Engineer: The target is the ribonuclease P protein component from Chloroflexota: MLNRKFRLTRSNDFQRVKQKGTSFAHPIMILIKLPNPDPLLRIGISAGRTVGNAVLRNRAKRRMRASLKGFIPQLQIGWDLVFLARKPITDATYTELIGAEKQLLERAGLFKHENESSSG

The starting nanobody is: EVQLVESGGGVVQPGGSLRLSCAASGFLLSRLVMYWYRQAAGIERELIASINIDGSTKYVDSVKGRFTISRDNSENTMYLQMNSLRAEDTGLYYCTAAVILDDDGNTIVVKEYWGQGTLVTVSS

Here is the predicted structure of the unmutated complex.
């Protein structure tokens, strides 16, 4: 079980990100970023009532969480990010989730390295 | 608690080699994304190499082909083999790890842990 000290700021921090962060929109989701002065990357995943009932919202969040984990090794530390599902996410394929996330992360400038492992 | 300890720094001539070690405790290396950074005097720290959970690696152009990051899961240790060293490689070398601390379905928290650094000096 994780240490309780990492829980104490989470809901206030994500409200702050939504209010003060920089937004990047895609048809199926929105990315909001805000600098975090600590050496942390915090990713909040949210689906509001516009996505649908609790089952649909939980499915959208679960799918976003799963697809985003593949990007985490490539991302800069020192950011608070919020991904907000939009209603069209309910009809999106997993490939479309990955594509939207990659596009948003590129536009936000959040990759540690451009996608190459071998070119100079 | 995750703890990282670097070793293997020293003074070496241009063209020489060094092998840095980063011993991890408190977590299994196979479950971590790990990095090497370096910091030259008067310059901000730069990411130079990374090794992903699946073992895949990435390098910045300035070290590609000369430096090799690797991991020995049985020793819970990461390495940086540095060959063909140049004067511009002089600096403090840090190992770091990205640890997932909280994943409750709505939030992913990743914290970066740092070692104390090991000094590499390349002098002619």
């Amino acid at each position: 079980m994780l240490n309780r000290k990492f829980r104490l700021t989470r809901s206030n921090d994500f409200q702050r990100v939504k209010q003060k962060g920089t937004s990047f929109a895609h048809p199926i989701m929105i990315l909001i970023k805000l600098p975090n002065p600590d050496p942390l990357l915090r990713i909040g995943i949210s689906a509001g009532r516009t996505v649908g009932n609790a089952v649909l919202r939980n499915r959208a969040k679960r799918r976003m969480r799963a697809s985003l984990k593949g990007f985490i090794p490539q991302l800069q530390i020192g950011w608070d990010l919020v991904f907000l599902a939009r209603k069209p996410i309910t009809d999106a394929t997993y490939t479309e989730l990955i594509g939207a996330e990659k596009q948003l992360l590129e536009r936000a400038g959040l990759f540690k390295h451009e996608n190459e492992s071998s070119s100079g | 608690e995750v703890q990282l300890v670097e070793s293997g720094g020293g003074v070496v001539q241009p063209g020489g080699s060094l092998r840095l070690s980063c011993a991890a405790s408190g977590f299994l290396l196979s479950r971590l994304v790990m990095y090497w950074y370096r910091q030259a005097a008067g310059i901000e720290r730069e990411l130079i190499a990374s090794i992903n959970i699946d073992g895949s690696t990435k390098y910045v152009d300035s070290v590609k082909g000369r430096f090799t990051i690797s991991r020995d899961n049985s020793e819970n240790t990461m390495y940086l083999q540095m060959n063909s060293l140049r004067a511009e490689d002089t600096g403090l070398y840090y190992c770091t790890a990205a640890v997932i601390l909280d994943d409750d379905g709505n939030t992913i928290v990743v914290k970066e842990y740092w070692g104390q650094g090991t000094l590499v000096t390349v002098s002619s």

Analyst: All structures and binding outcomes here are predictions, with no affinity measurements behind them.

Engineer: Numbering sequentially along each chain, what do binder mutations V110A and K111Q in CDR3 do?

Analyst: Predicted affinity decreases sharply. Originally, V110 forms a backbone hydrogen bond with target L41 and rests against L41 and I72, while K111 lies on target L40. The candidate has no reliable bound model, and the two effects cannot be separated.

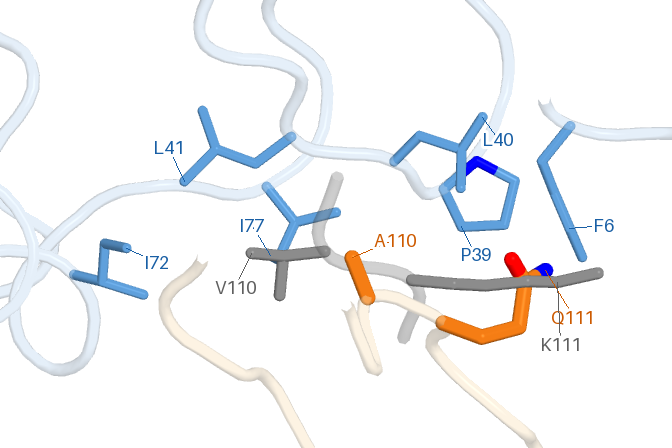
V110A and K111Q are overlaid on the earlier pose, with old side chains gray, new ones orange, and target residues including L40, L41 and I72 blue. Each close-up shows one of several predicted models, with close polar atoms joined by dashes; the description keeps to bonds found in a majority of the models.

Engineer: What if V110A comes with V99A in CDR3 instead?

Analyst: That is also a large predicted loss, with no dependable pose. V99 has no stable target contact, so the cause could be reduced packing at 110, altered support for the loop, or both.

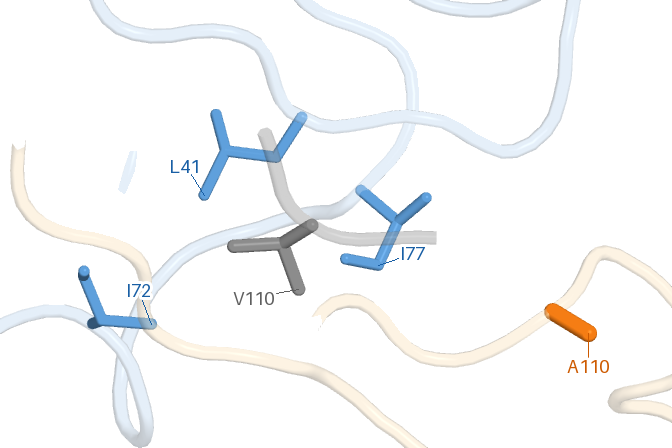
V110A is overlaid on the earlier pose beside target L41, I72 and I77.

Engineer: And L101A alone, in CDR3?

Analyst: It is expected to hurt badly. L101 sits against target F6, and the alanine candidate cannot be placed reliably. A methyl group is probably too short to cover that aromatic ring.

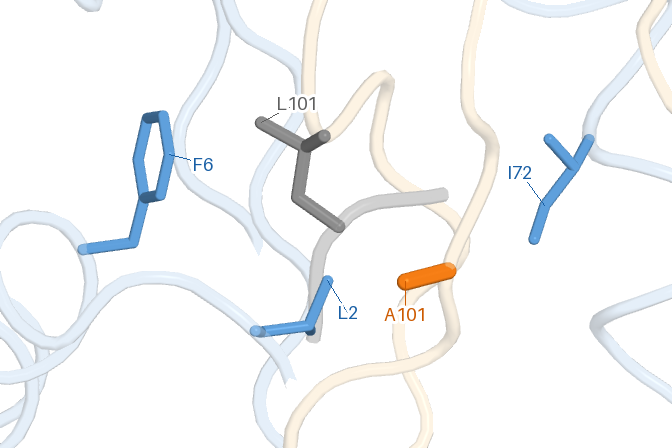
L101A is overlaid on the earlier pose near target L2, F6 and I72.

Engineer: How about D102E with E112G, in the same loop?

Analyst: Predicted affinity is about unchanged, so the start remains the best design so far. D102 grazes target L2 and R7, while E102 has no lasting contact. Glycine gives up binder E112's packing against target I77 and salt bridge to target K112. A new backbone hydrogen bond to target P39 may compensate, as may binder D103 settling against target K69.

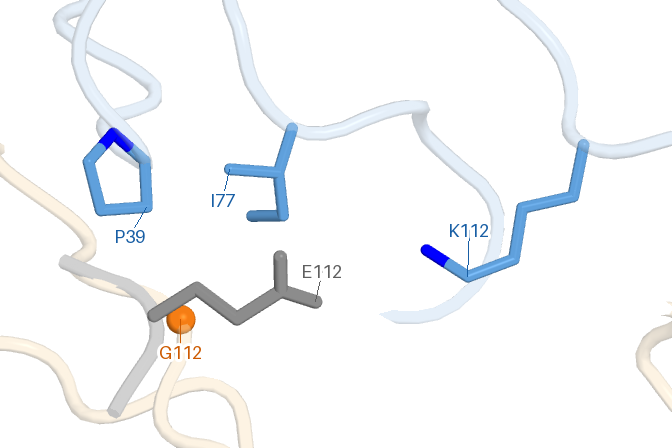
E112G is shown with target P39, I77 and K112.

Engineer: What does D104Y in CDR3 do?

Analyst: Predicted binding stays level, and the mutation is not kept. Aspartate has no consistent partner, and tyrosine only brushes target R65.

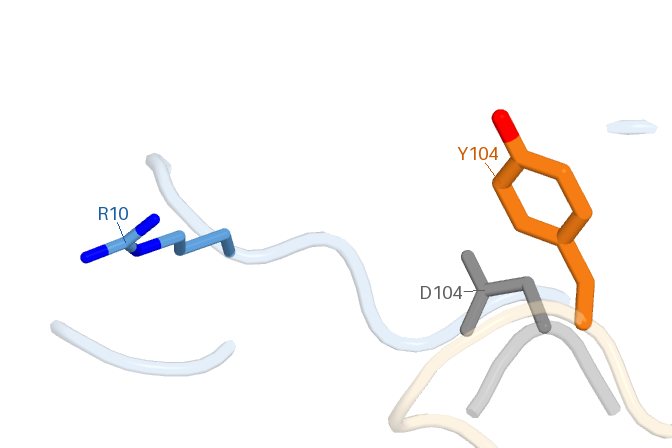
D104Y is shown near target R10.

Engineer: And binder E112D?

Analyst: It is predicted to diminish binding greatly, leaving no trustworthy pose. The shorter side chain might miss target I77 and K112, but the glycine candidate loses those contacts without penalty, so they alone do not explain this.

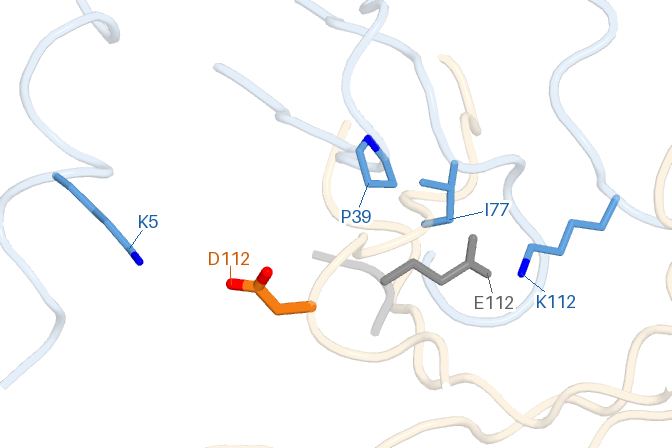
E112D is overlaid on the earlier pose near target P39, I77 and K112.

Engineer: What about D104W with T107V in CDR3?

Analyst: There is little predicted change, and neither is kept. Position 104 still has no stable contact. T107 skims target F14 and I43, whereas valine packs against T9 and F14, and binder N106 adds packing with target I45 and K61. Extra contacts need not raise predicted affinity.

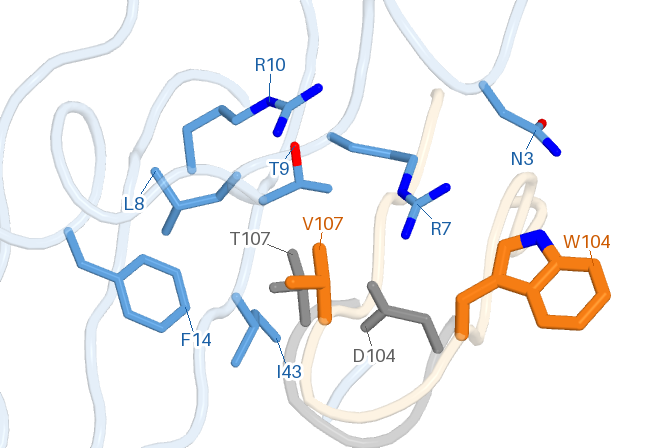
T107V and D104W are shown with target residues including T9, R10, F14 and I43.

Engineer: How does V109I with V110A fare in CDR3?

Analyst: Predicted affinity falls steeply. V109 only lightly touches target L40, L41 and R42, next to V110's packing site. Without a credible model of the candidate complex, its contacts are unknown.

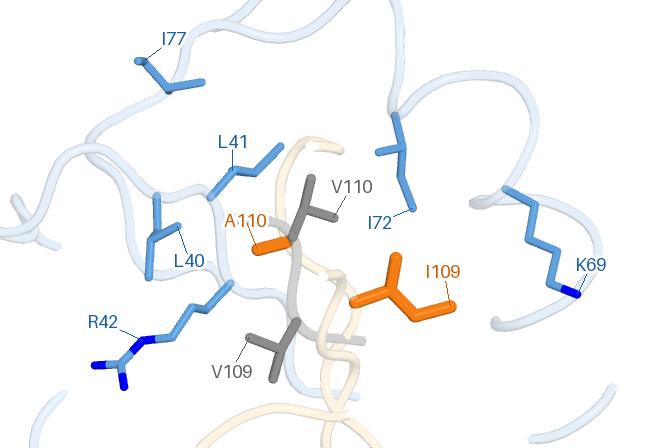
V110A and V109I are shown with target residues including L40, L41, R42 and I72.

Engineer: And V110L by itself?

Analyst: That is a predicted loss, with an uncertain pose. Leucine is longer and branches differently, so it may fit poorly where valine meets target L41 and I72.

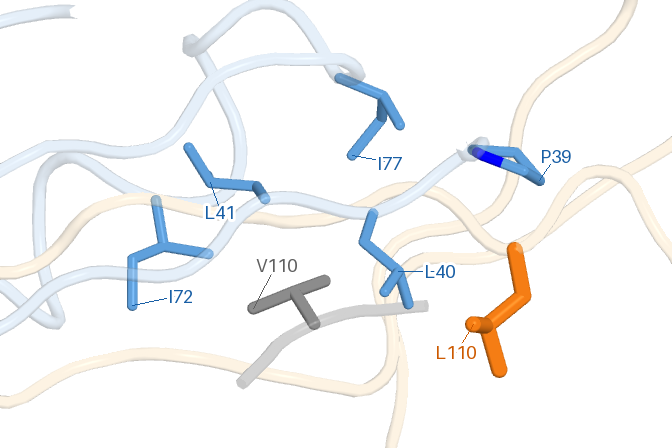
V110L is overlaid on the earlier pose near target L41, I72 and I77.

Engineer: What happens with A98L and D103P in CDR3?

Analyst: Predicted affinity increases, making this the best design so far. A98 has no stable contact, but leucine reaches hydrophobic target I77. Proline removes D103's salt bridges to target R65 and K69, and binder D102 takes them over. Added packing or a stiffer loop could be responsible, since neither mutation appears alone.

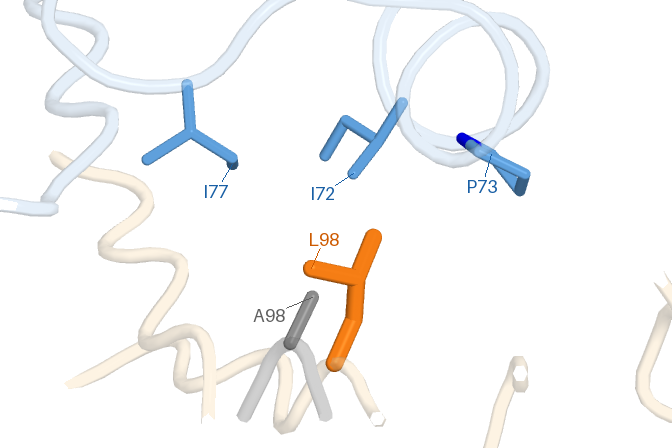
A98L is shown with target I72, P73 and I77.

Engineer: With those carried forward, what does V110A do?

Analyst: Here it is expected to help, and it is kept. Alanine retains the backbone hydrogen bond to target L41 but loses valine's packing with L41 and I72, while binder V109 now leans on target R42. The earlier V110A candidates each carry a second mutation and lack L98 and P103. Perhaps L98 now covers this hydrophobic patch, making a small neighbor preferable.

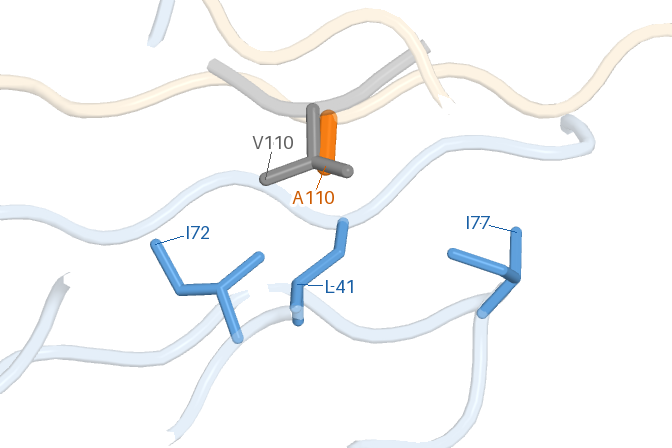
V110A is shown with target L41, I72 and I77.

Engineer: How about K58N in CDR2 with L98D?

Analyst: The pair is predicted to diminish binding severely, and no reliable pose emerges. Beforehand, K58 lies against target S117, and L98 against target I72 and I77. Burying a charge among isoleucines is a likely cost, though K58N may contribute.

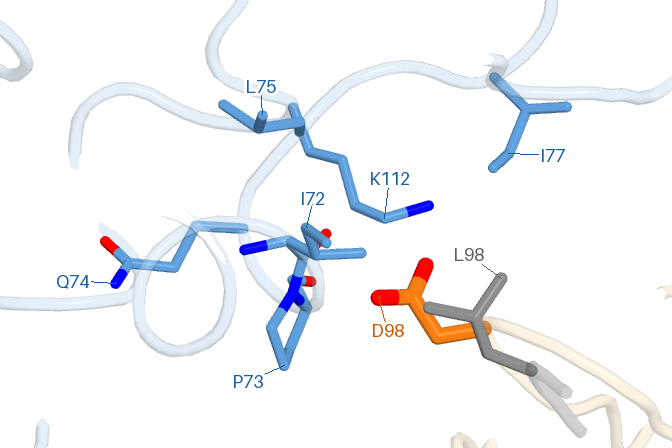
L98D is overlaid on the earlier pose near target I72, P73 and I77.

Engineer: And L29F with R31K in CDR1?

Analyst: They bring a predicted gain, and both join the best design so far. Neither position holds a steady target contact before or after, so the contacts offer no explanation.

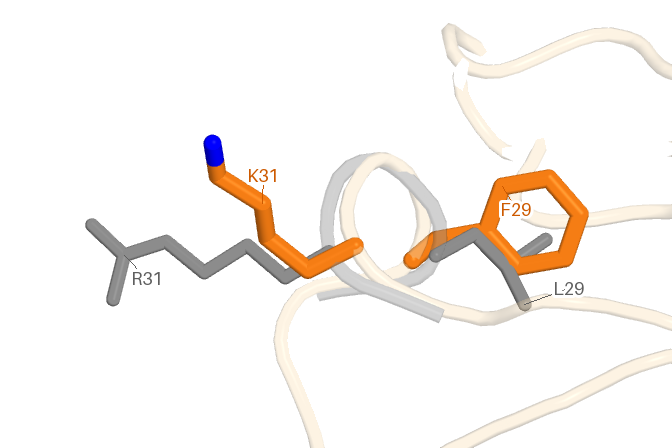
L29F and R31K are shown, with no target residue close enough to draw.

Engineer: What about Y59R in CDR2 with V109L?

Analyst: Predicted affinity holds about steady, so neither is adopted. Arginine loses tyrosine's contact with target S119, while leucine extends position 109's packing from target R42 to L2, F6 and L40 as well. The effects may cancel, or both may be small.

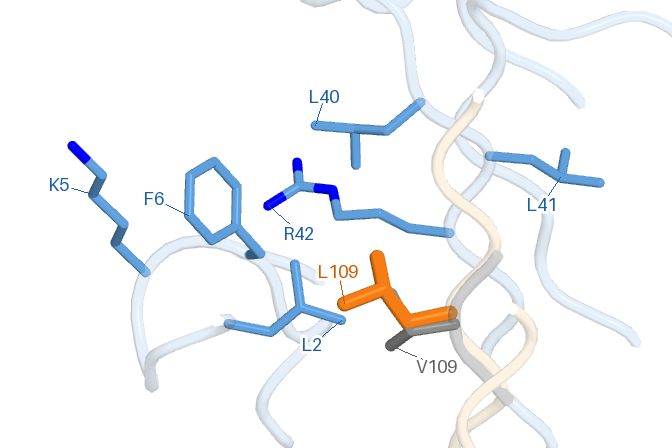
V109L is shown with target residues including L2, F6, L40 and R42.

Engineer: What does G105M in CDR3 change?

Analyst: It is predicted to be roughly neutral, and glycine stays. The backbone hydrogen bond to target R65 persists, and methionine adds packing against target N58 and R62. Those polar residues may offer little reward for a hydrophobic side chain.

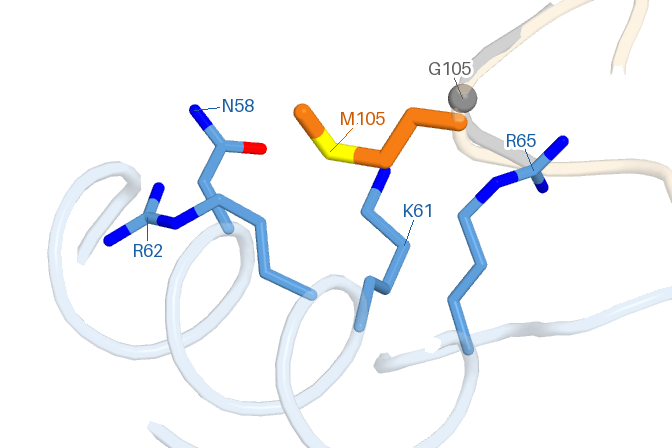
G105M is shown with target N58, K61, R62 and R65.

Engineer: And F29L with A110V?

Analyst: Predicted affinity decreases greatly, so F29 and A110 stay. Position 29 still has no stable contact. Valine keeps the backbone bond and packs against target L41, I72 and I77. Binder T107 gains a hydrogen bond to target L8 and binder K111 meets target F6, but binder Y35 loses its packing with target K112. Crowding near binder L98 would fit the earlier predicted gain from V110A, although F29L may share the responsibility.

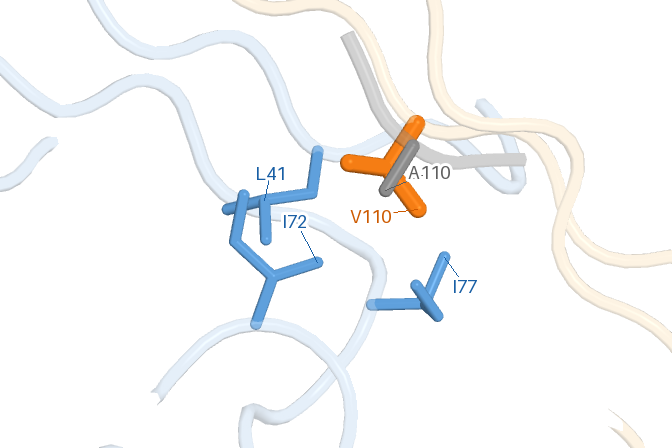
A110V is shown with target L41, I72 and I77.

Engineer: How does I53T in CDR2 fare?

Analyst: Expected binding is essentially the same, and isoleucine stays. Neither residue engages the target consistently, which probably explains the tolerance.

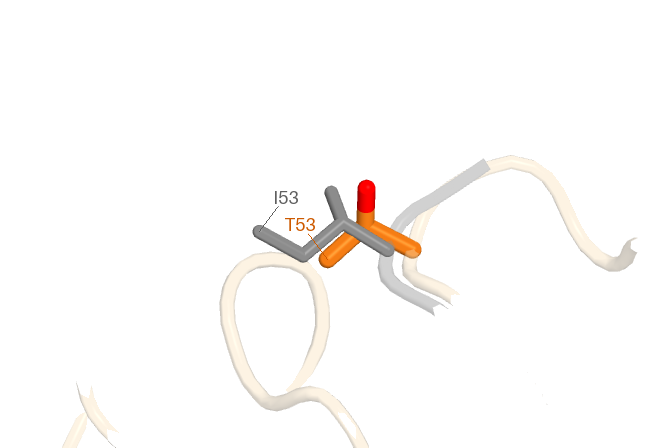
I53T is shown, with no target residue close enough to draw.

Engineer: Which design is best overall?

Analyst: The one carrying L29F, R31K, A98L, D103P and V110A, with a confidently modelled interface and a large predicted gain over the start: EVQLVESGGGVVQPGGSLRLSCAASGFLFSKLVMYWYRQAAGIERELIASINIDGSTKYVDSVKGRFTISRDNSENTMYLQMNSLRAEDTGLYYCTALVILDPDGNTIVAKEYWGQGTLVTVSS

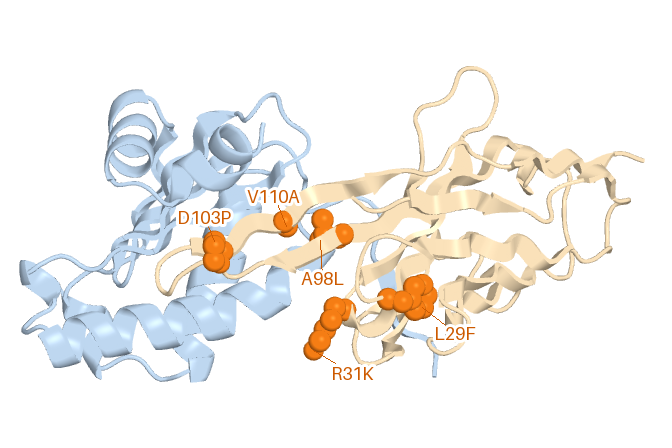
The final complex shows the target in pale blue, the binder in pale orange, and side chains that differ from the start as orange spheres.

Engineer: What does this target want from a binder?

Analyst: The predictions favor a CDR3 that pairs along the target's strand, with binder N106, I108, A110 and E112 making backbone hydrogen bonds to target I45, I43, L41 and the adjoining loop residue P39. Around it they favor hydrophobic side chains: binder L101 on target F6, and binder L98, I100 and I108 around target I72, with L98 also reaching I77. With L98 and P103 present, alanine is preferred to valine at 110.

The favored design also matches charges, with binder D102 facing target R65 and K69, and binder E112 facing target K112. Outside CDR3, binder V33, Y35 and L47 cover target P73 and K112, and binder F29 and K31 are favored as a pair for unclear reasons.

The predictions argue against binder alanine at 101, aspartate at 112, leucine at 110 in the starting loop, and probably a negative charge at 98. Larger side chains at 104, 105 and 109 bring no evident predicted gain, so fit with neighboring residues appears to matter more than added contact.